The starting design was a 92-residue minibinder directed at an HMA domain-containing protein from Bacillaceae.

Target sequence: MMKAVLQIEPLGCAGCVKKIEDHLSQLNGVKSVNVFPQLGKVRMVFDQTKVNEERLEKTMSTLGFPVISIRN

Starting design: REITGRLIRREGGIEEFEMRYGDELRIDAIRRGDTAFFDVYARRGNRHRFAATVVIETPFKDNPDMDAEDRALQMMDVFLKNLPEIRRAVAQ

Folding the sequences together gives this model.
Amino acid sequence: MMKAVLQIEPLGCAGCVKKIEDHLSQLNGVKSVNVFPQLGKVRMVFDQTKVNEERLEKTMSTLGFPVISIRN
Amino acid sequence: REITGRLIRREGGIEEFEMRYGDELRIDAIRRGDTAFFDVYARRGNRHRFAATVVIETPFKDNPDMDAEDRALQMMDVFLKNLPEIRRAVAQ
Repeated sequence: MMKAVLQIEPLGCAGCVKKIEDHLSQLNGVKSVNVFPQLGKVRMVFDQTKVNEERLEKTMSTLGFPVISIRN
Repeated sequence: REITGRLIRREGGIEEFEMRYGDELRIDAIRRGDTAFFDVYARRGNRHRFAATVVIETPFKDNPDMDAEDRALQMMDVFLKNLPEIRRAVAQ
């Protein structure tokens, strides 16, 4: 299991938080998703043999929330 | 504009944090249940001096997967959400 924090722009709406949570949680290998909207941070726990940071970043970009940086 | 923080202690249903909002504010924060207590110290010259205590009622998450970093992130997020009220209290 690997932990990462994705930095995005701060979020202003509850629908945005739910959209991120729902789509990331559906990915095979994602164990947990915690969204901190005022900080613009998404904390991830995932199985790195099943999903990688590139896949997480691409998913976020497709949802309309481009990832600014990732910290492990 | 930068906020930093860490969980100091988590015991007996109480979580204690220390946080900084840039060089402007230093914050000692406590969570008990769905209540946050912020003891806010504002920069005055070369020191931070006590300015206000602000009490915020807000739902907190307690997911089993949350570690100390998650809990610090949550408290920082609560602080930022309520920053306008906190600044008004500091200005009094």

Every structure and effect reported here was computed from a predicted interface, not measured.

The binder laid a helix across the target's strands and an adjoining loop. Binder Asp67, Glu69 and Asp70 formed salt bridges with a basic patch of target Lys3, Arg43 and Arg71. Further along, binder residues from Leu73 to Lys81 covered target Phe36, Gln38 and Leu39. Ahead of the helix, binder Asn63 and Asp65 hydrogen-bonded to target Asn34 and Ser32, respectively.

## Mutant 1

The first mutant changed two binder loop residues, Gly45 to Arg and Asn63 to Asp. Only Asn63 had a steady contact, with target Asn34. The mutant was predicted to bind better and became the baseline. Neither new residue held a contact, Lys61 took over the bond to target Asn34, and Asp65 left target Ser32. These shifts did not clearly explain the gain.

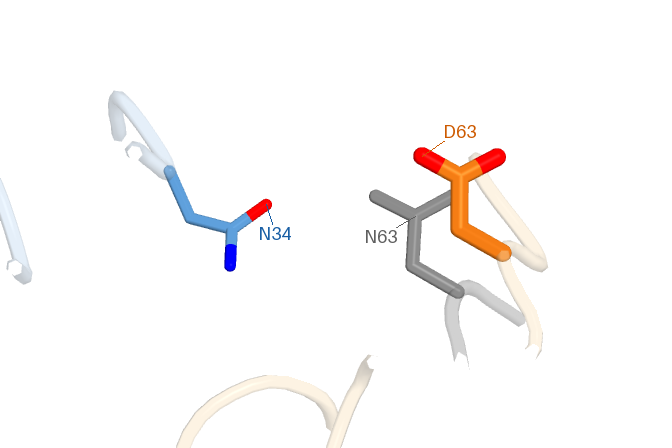
Asn63 to Asp near target Asn34, with the old side chain gray, the new one orange and target residues blue. Here and below, any dashes link polar atoms that lie close in one sampled model; the text goes by what most predictions agree on, which may be fewer bonds.

## Mutant 2

Met66 to Ser altered a loop residue without steady contacts, while Leu73 to Val and Gln74 to Asn shortened helix residues resting on target Phe36. The mutant scored far below the baseline and had no reliable pose. The shorter side chains may have failed to cover the aromatic ring.

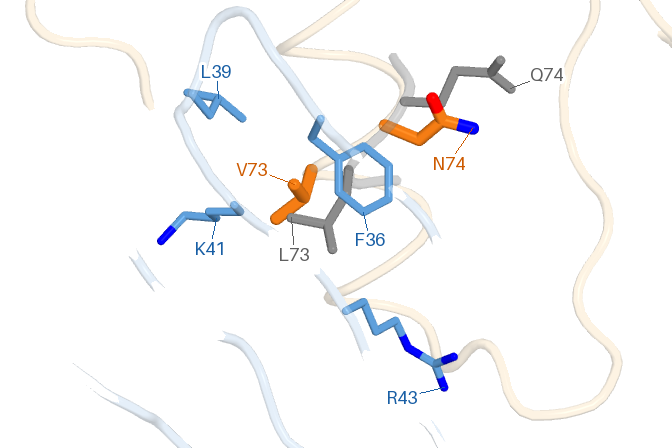
Leu73 to Val and Gln74 to Asn beside target Phe36 and Leu39.

## Mutant 3

Asp67 to Asn and Glu69 to Leu neutralized two acids that had paired with the target's basic patch. Predicted binding was much weaker. Asn67 only grazed target Lys3 and Arg43, and Leu69 lay against Arg43 without a salt bridge. Packing apparently could not replace charge pairing.

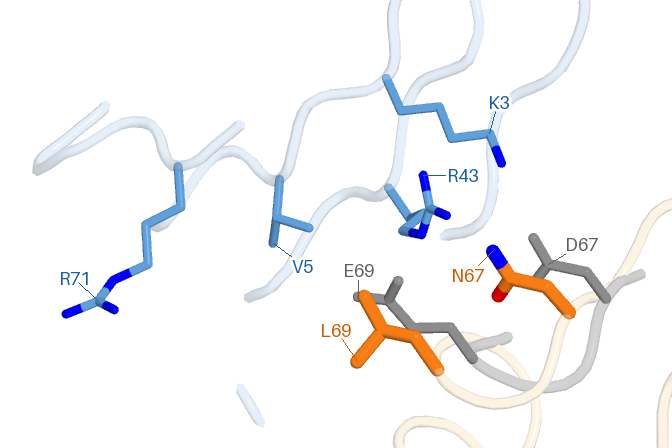
Asp67 to Asn and Glu69 to Leu near target Lys3, Arg43 and Arg71.

## Mutant 4

This mutant combined Asp70 to Gln, Leu73 to Ala and Asp77 to Tyr. Asp70 had engaged target Arg43 and Asn34, Leu73 had covered target Phe36 and Leu39, and Asp77 had hydrogen-bonded to the backbone of target Gln38 and Leu39. It was predicted to bind far worse. No pose was dependable, and lost charge, lost packing or tyrosine's bulk could each have contributed.

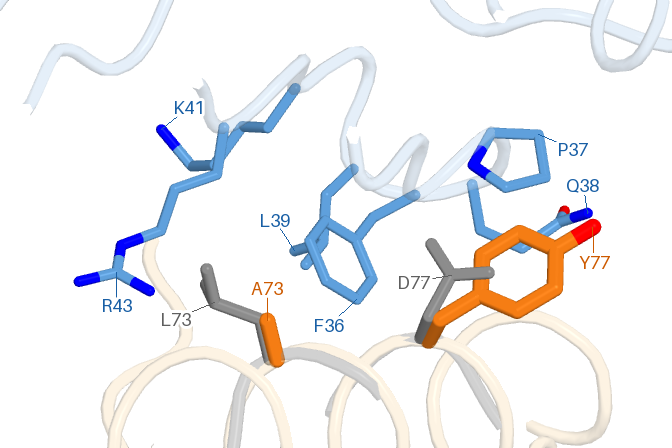
Leu73 to Ala and Asp77 to Tyr, overlaid on the baseline pose by target Phe36, Gln38 and Leu39.

## Mutant 5

The substitutions were Ile3 to Leu, at a strand position grazing target Leu39; Glu69 to Tyr, at the bridge to target Arg43 and Arg71; and Asp77 to Met, at the bonds to the target backbone. Together they were predicted to diminish binding sharply. Placement was uncertain, plausibly because both acidic anchors were gone.

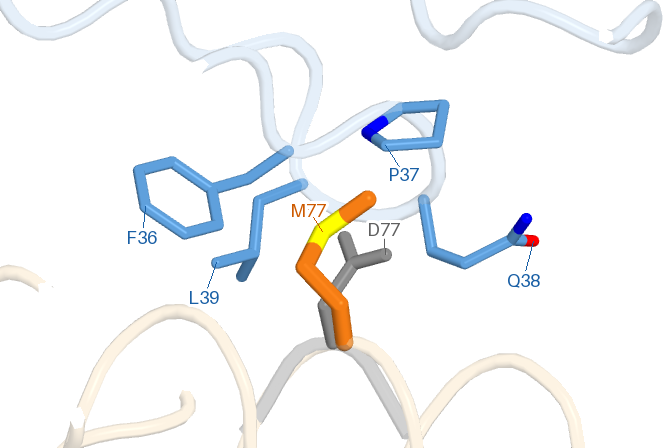
Asp77 to Met, overlaid on the baseline pose by target Phe36, Gln38 and Leu39.

## Mutant 6

Asp77 to Asn and Leu80 to Pro changed two helix residues contacting target Gln38 and Leu39. The mutant was predicted to bind more weakly. Asn77 kept the backbone bonds, but Pro80 made no steady contact and Lys81 left target Gln38. Proline may have distorted the helix, although the lost charge could also have mattered.

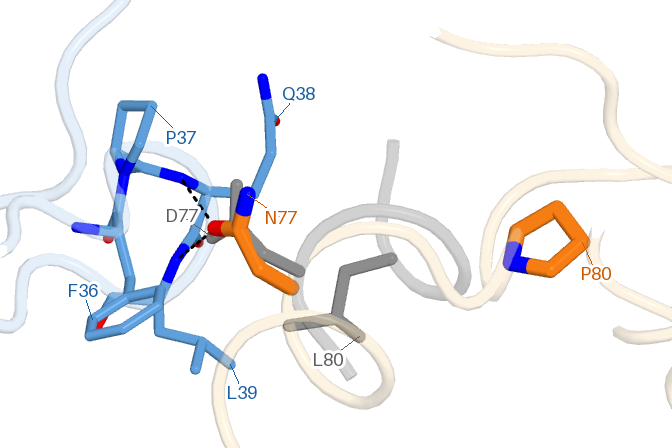
Asp77 to Asn and Leu80 to Pro beside target Gln38 and Leu39.

## Mutant 7

Glu69 to Asp shortened the partner of target Arg43 and Arg71, and Leu73 to Phe enlarged the residue over target Phe36 and Leu39. The pair scored below the baseline. Phe73 retained that packing and added target Lys41, whereas Asp69 lost its contacts, suggesting that aspartate was too short.

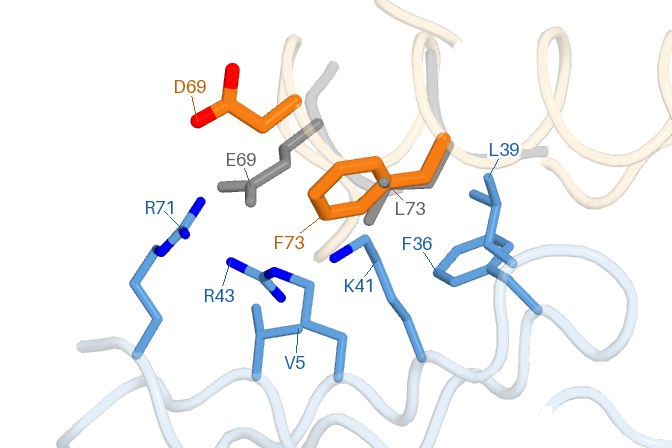
Glu69 to Asp and Leu73 to Phe near target Phe36, Leu39, Arg43 and Arg71.

## Mutant 8

Leu73 to Pro and Gln74 to Met replaced two neighbors of target Phe36. The mutant was predicted to bind much worse and could not be placed with confidence. Proline, which cannot donate a backbone hydrogen bond, probably disturbed the helix.

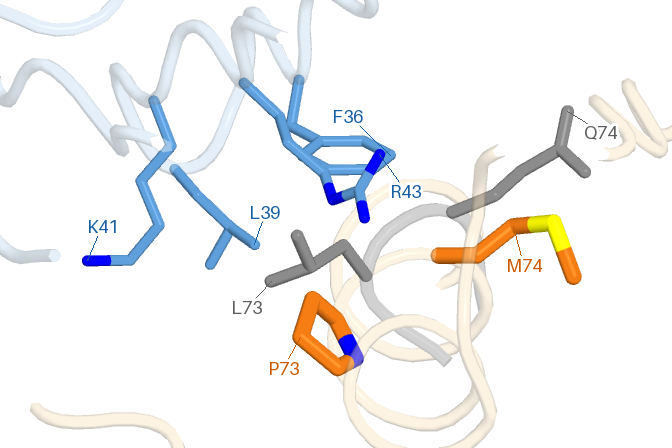
Leu73 to Pro and Gln74 to Met beside target Phe36 and Leu39.

## Mutant 9

Val55 to Ile, Lys61 to Ser and Lys81 to Ala were made together. Val55, in a strand, had no steady contact; Lys61 had bonded to target Asn34, and Lys81 had rested on target Gln38. The mutant was predicted to bind more tightly and became the baseline.

Ile55 stayed off the target, Ser61 only brushed Asn34, and Ala81 still met Gln38. Binder Asp63 gained a hydrogen bond to target Ser32 and Asp65 a salt bridge to target Lys31, while Asp67 and Glu69 released target Arg43. Removing two lysines may have suited this basic surface, but no substitution was isolated.

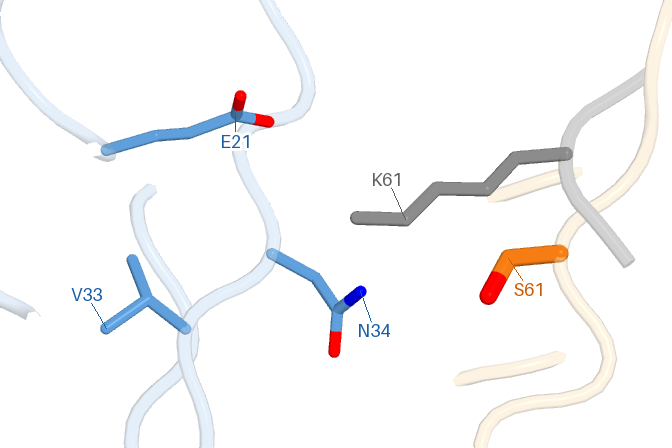
Lys61 to Ser near target Glu21, Val33 and Asn34.

## Mutant 10

Asp28 to Arg and Phe50 to Tyr altered strand residues without steady contacts, and Met76 to Gln altered a helix residue that skimmed target Leu39. The combination was predicted to boost binding and was carried forward. Only Gln76 contacted the target, packing against Leu39. That closer fit may have helped, as might indirect effects of the strand substitutions.

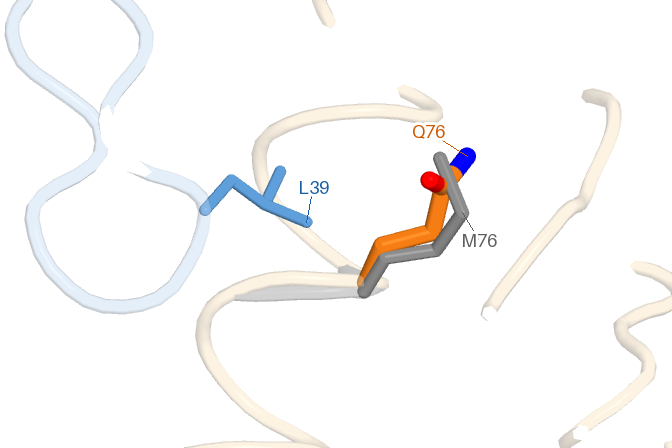
Met76 to Gln beside target Leu39.

## Mutant 11

Gln74 to Arg changed a contact with target Phe36, and Leu80 to Val one with target Gln38 and Leu39. The mutant scored about level with the baseline, which was retained. Both new residues preserved the packing, probably through their aliphatic carbons. Binder Asp67 and Glu69 regained target Arg43 as Asp63 and Asp65 lost their bonds to target Ser32 and Lys31, perhaps an even trade.

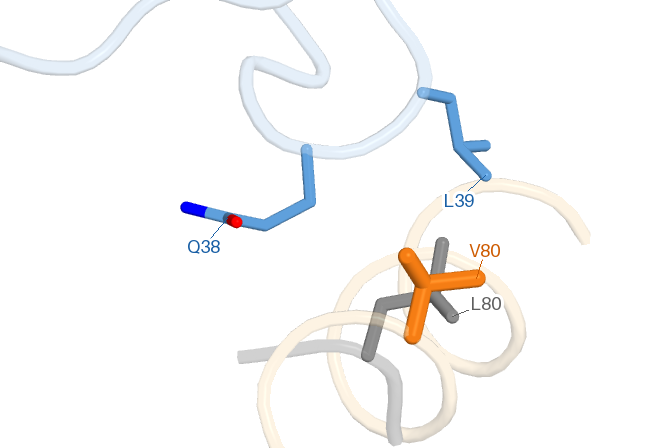
Leu80 to Val beside target Gln38 and Leu39.

## Mutant 12

Asp70 to Lys reversed a charge paired with target Lys3 and Arg43, and Gln74 to Lys replaced a contact with target Phe36. The mutant scored far below the baseline, with no credible pose. Since position 74 had accepted arginine, repulsion at position 70 was the likelier cause.

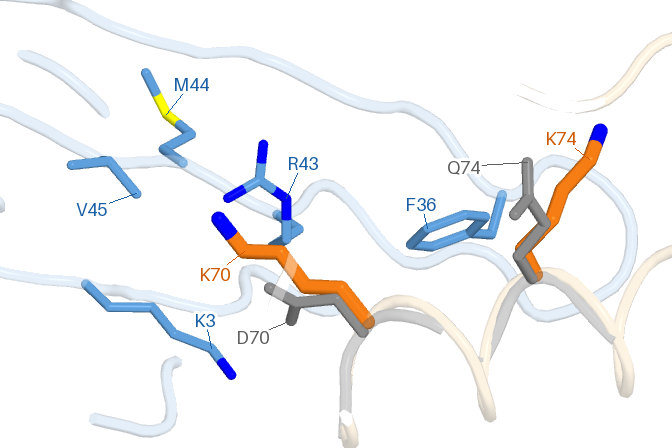
Asp70 to Lys and Gln74 to Lys, overlaid on the baseline pose by target Lys3, Phe36 and Arg43.

## Mutant 13

Met66 to Tyr enlarged a residue by then resting on target Asn34, and Leu73 to Glu put a charge against target Phe36, Leu39 and Lys41. Predicted binding was far worse, and the pose was unresolved. Burying a carboxylate on a largely nonpolar patch was probably costly, though tyrosine may also have crowded the loop.

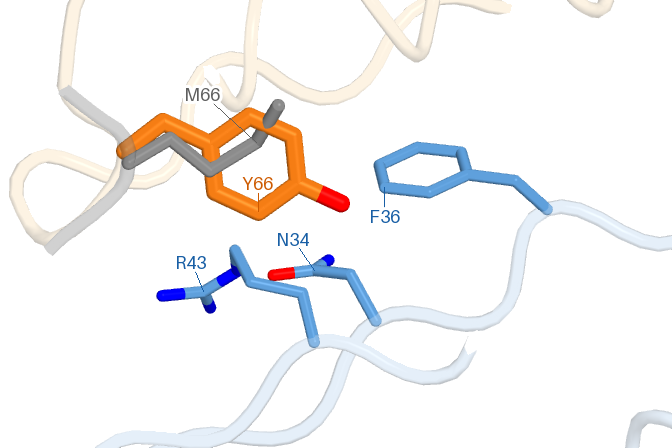
Met66 to Tyr, overlaid on the baseline pose by target Asn34, Phe36 and Arg43.

## Mutant 14

Glu69 to Asp and Asp77 to Asn recurred, now together. Glu69 had bridged target Lys3 and Arg71, and Asp77 had bonded to the target loop's backbone. The mutant was predicted to bind much more weakly. Asn77 again kept its contacts, but Asp69 scarcely reached target Lys3, and binder Asp65 and Met66 lost packing on target Ser32 and Asn34. Short reach at 69 again seemed likely, perhaps compounded by weaker bonds from a neutral residue at 77.

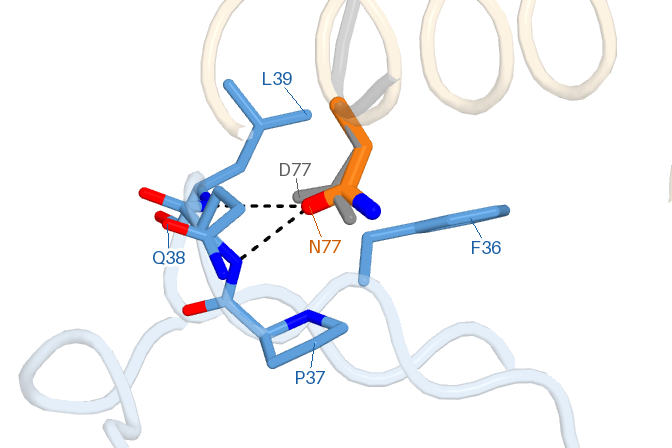
Asp77 to Asn beside target Phe36, Gln38 and Leu39.

## Mutant 15

Asp67 to Pro and Glu69 to Lys removed two partners of target Lys3, and Leu73 to Asn made the contact with target Phe36 and Leu39 polar. The mutant scored far below the baseline and yielded no trustworthy pose. Charge repulsion and lost hydrophobic packing were both plausible causes.

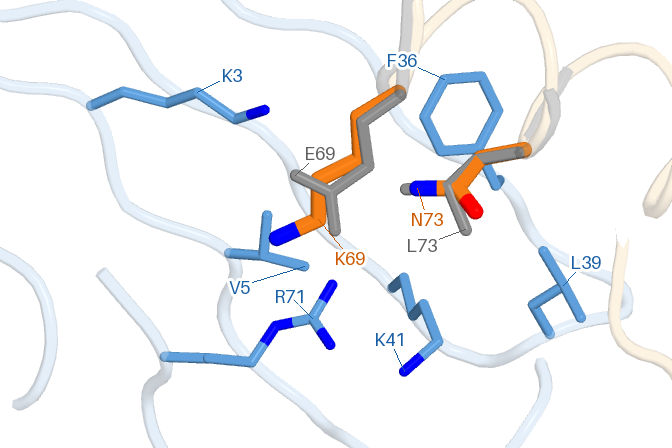
Glu69 to Lys and Leu73 to Asn, overlaid on the baseline pose by target Lys3, Phe36, Leu39 and Arg71.

## Mutant 16

Glu69 to Ala removed the bridges to target Lys3 and Arg71, Leu73 to Lys charged the contact with target Phe36, Leu39 and Lys41, and Asp77 to Glu lengthened the partner of the target backbone. The set was predicted to diminish binding greatly. With three central contacts altered and no reliable pose, the cause could not be assigned.

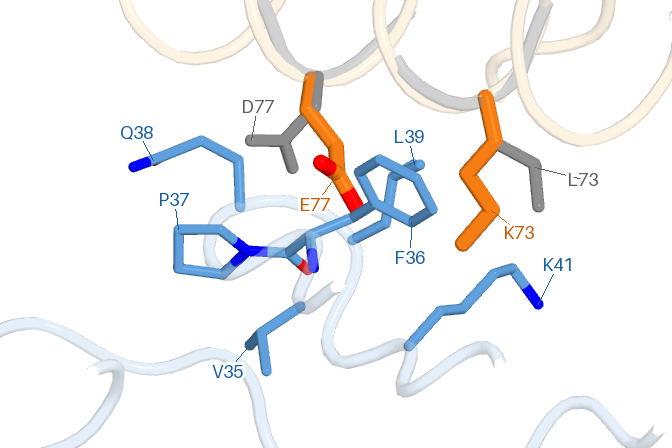
Leu73 to Lys and Asp77 to Glu, overlaid on the baseline pose by target Phe36, Gln38, Leu39 and Lys41.

## Final design

The best design was mutant 10, which also carried the substitutions of mutants 1 and 9. It was predicted to bind far better than the starting design, with a confidently modelled interface.

Final sequence: REITGRLIRREGGIEEFEMRYGDELRIRAIRRGDTAFFDVYARRRNRHRYAATVIIETPFSDDPDMDAEDRALQMQDVFLANLPEIRRAVAQ

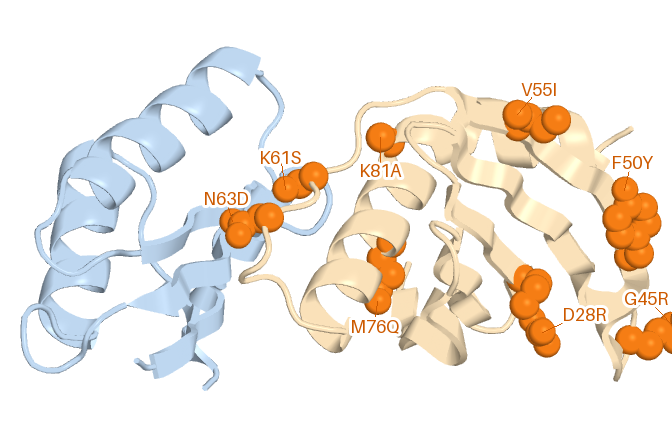
The final complex, with the target pale blue, the binder pale orange and side chains differing from the start as orange spheres.

## What the target wanted

The predictions favored an acidic stretch facing target Lys3, Lys31, Arg43 and Arg71, supplied by binder Asp63, Asp65, Asp67, Glu69 and Asp70, with glutamate's length apparently needed at 69. They also favored leucine at binder position 73, over target Phe36 and Leu39, and aspartate at 77, bonded to the backbone of target Gln38 and Leu39. The surrounding packing was more flexible, accommodating Gln or Arg at 74, Gln at 76, Leu or Val at 80 and Ala at 81.

Because substitutions came in groups, individual roles remained inferences. The gains all left Glu69, Asp70, Leu73 and Asp77 intact, and the predictions argued against neutralizing or reversing those acids, placing small or polar residues at 73, and putting proline in the helix.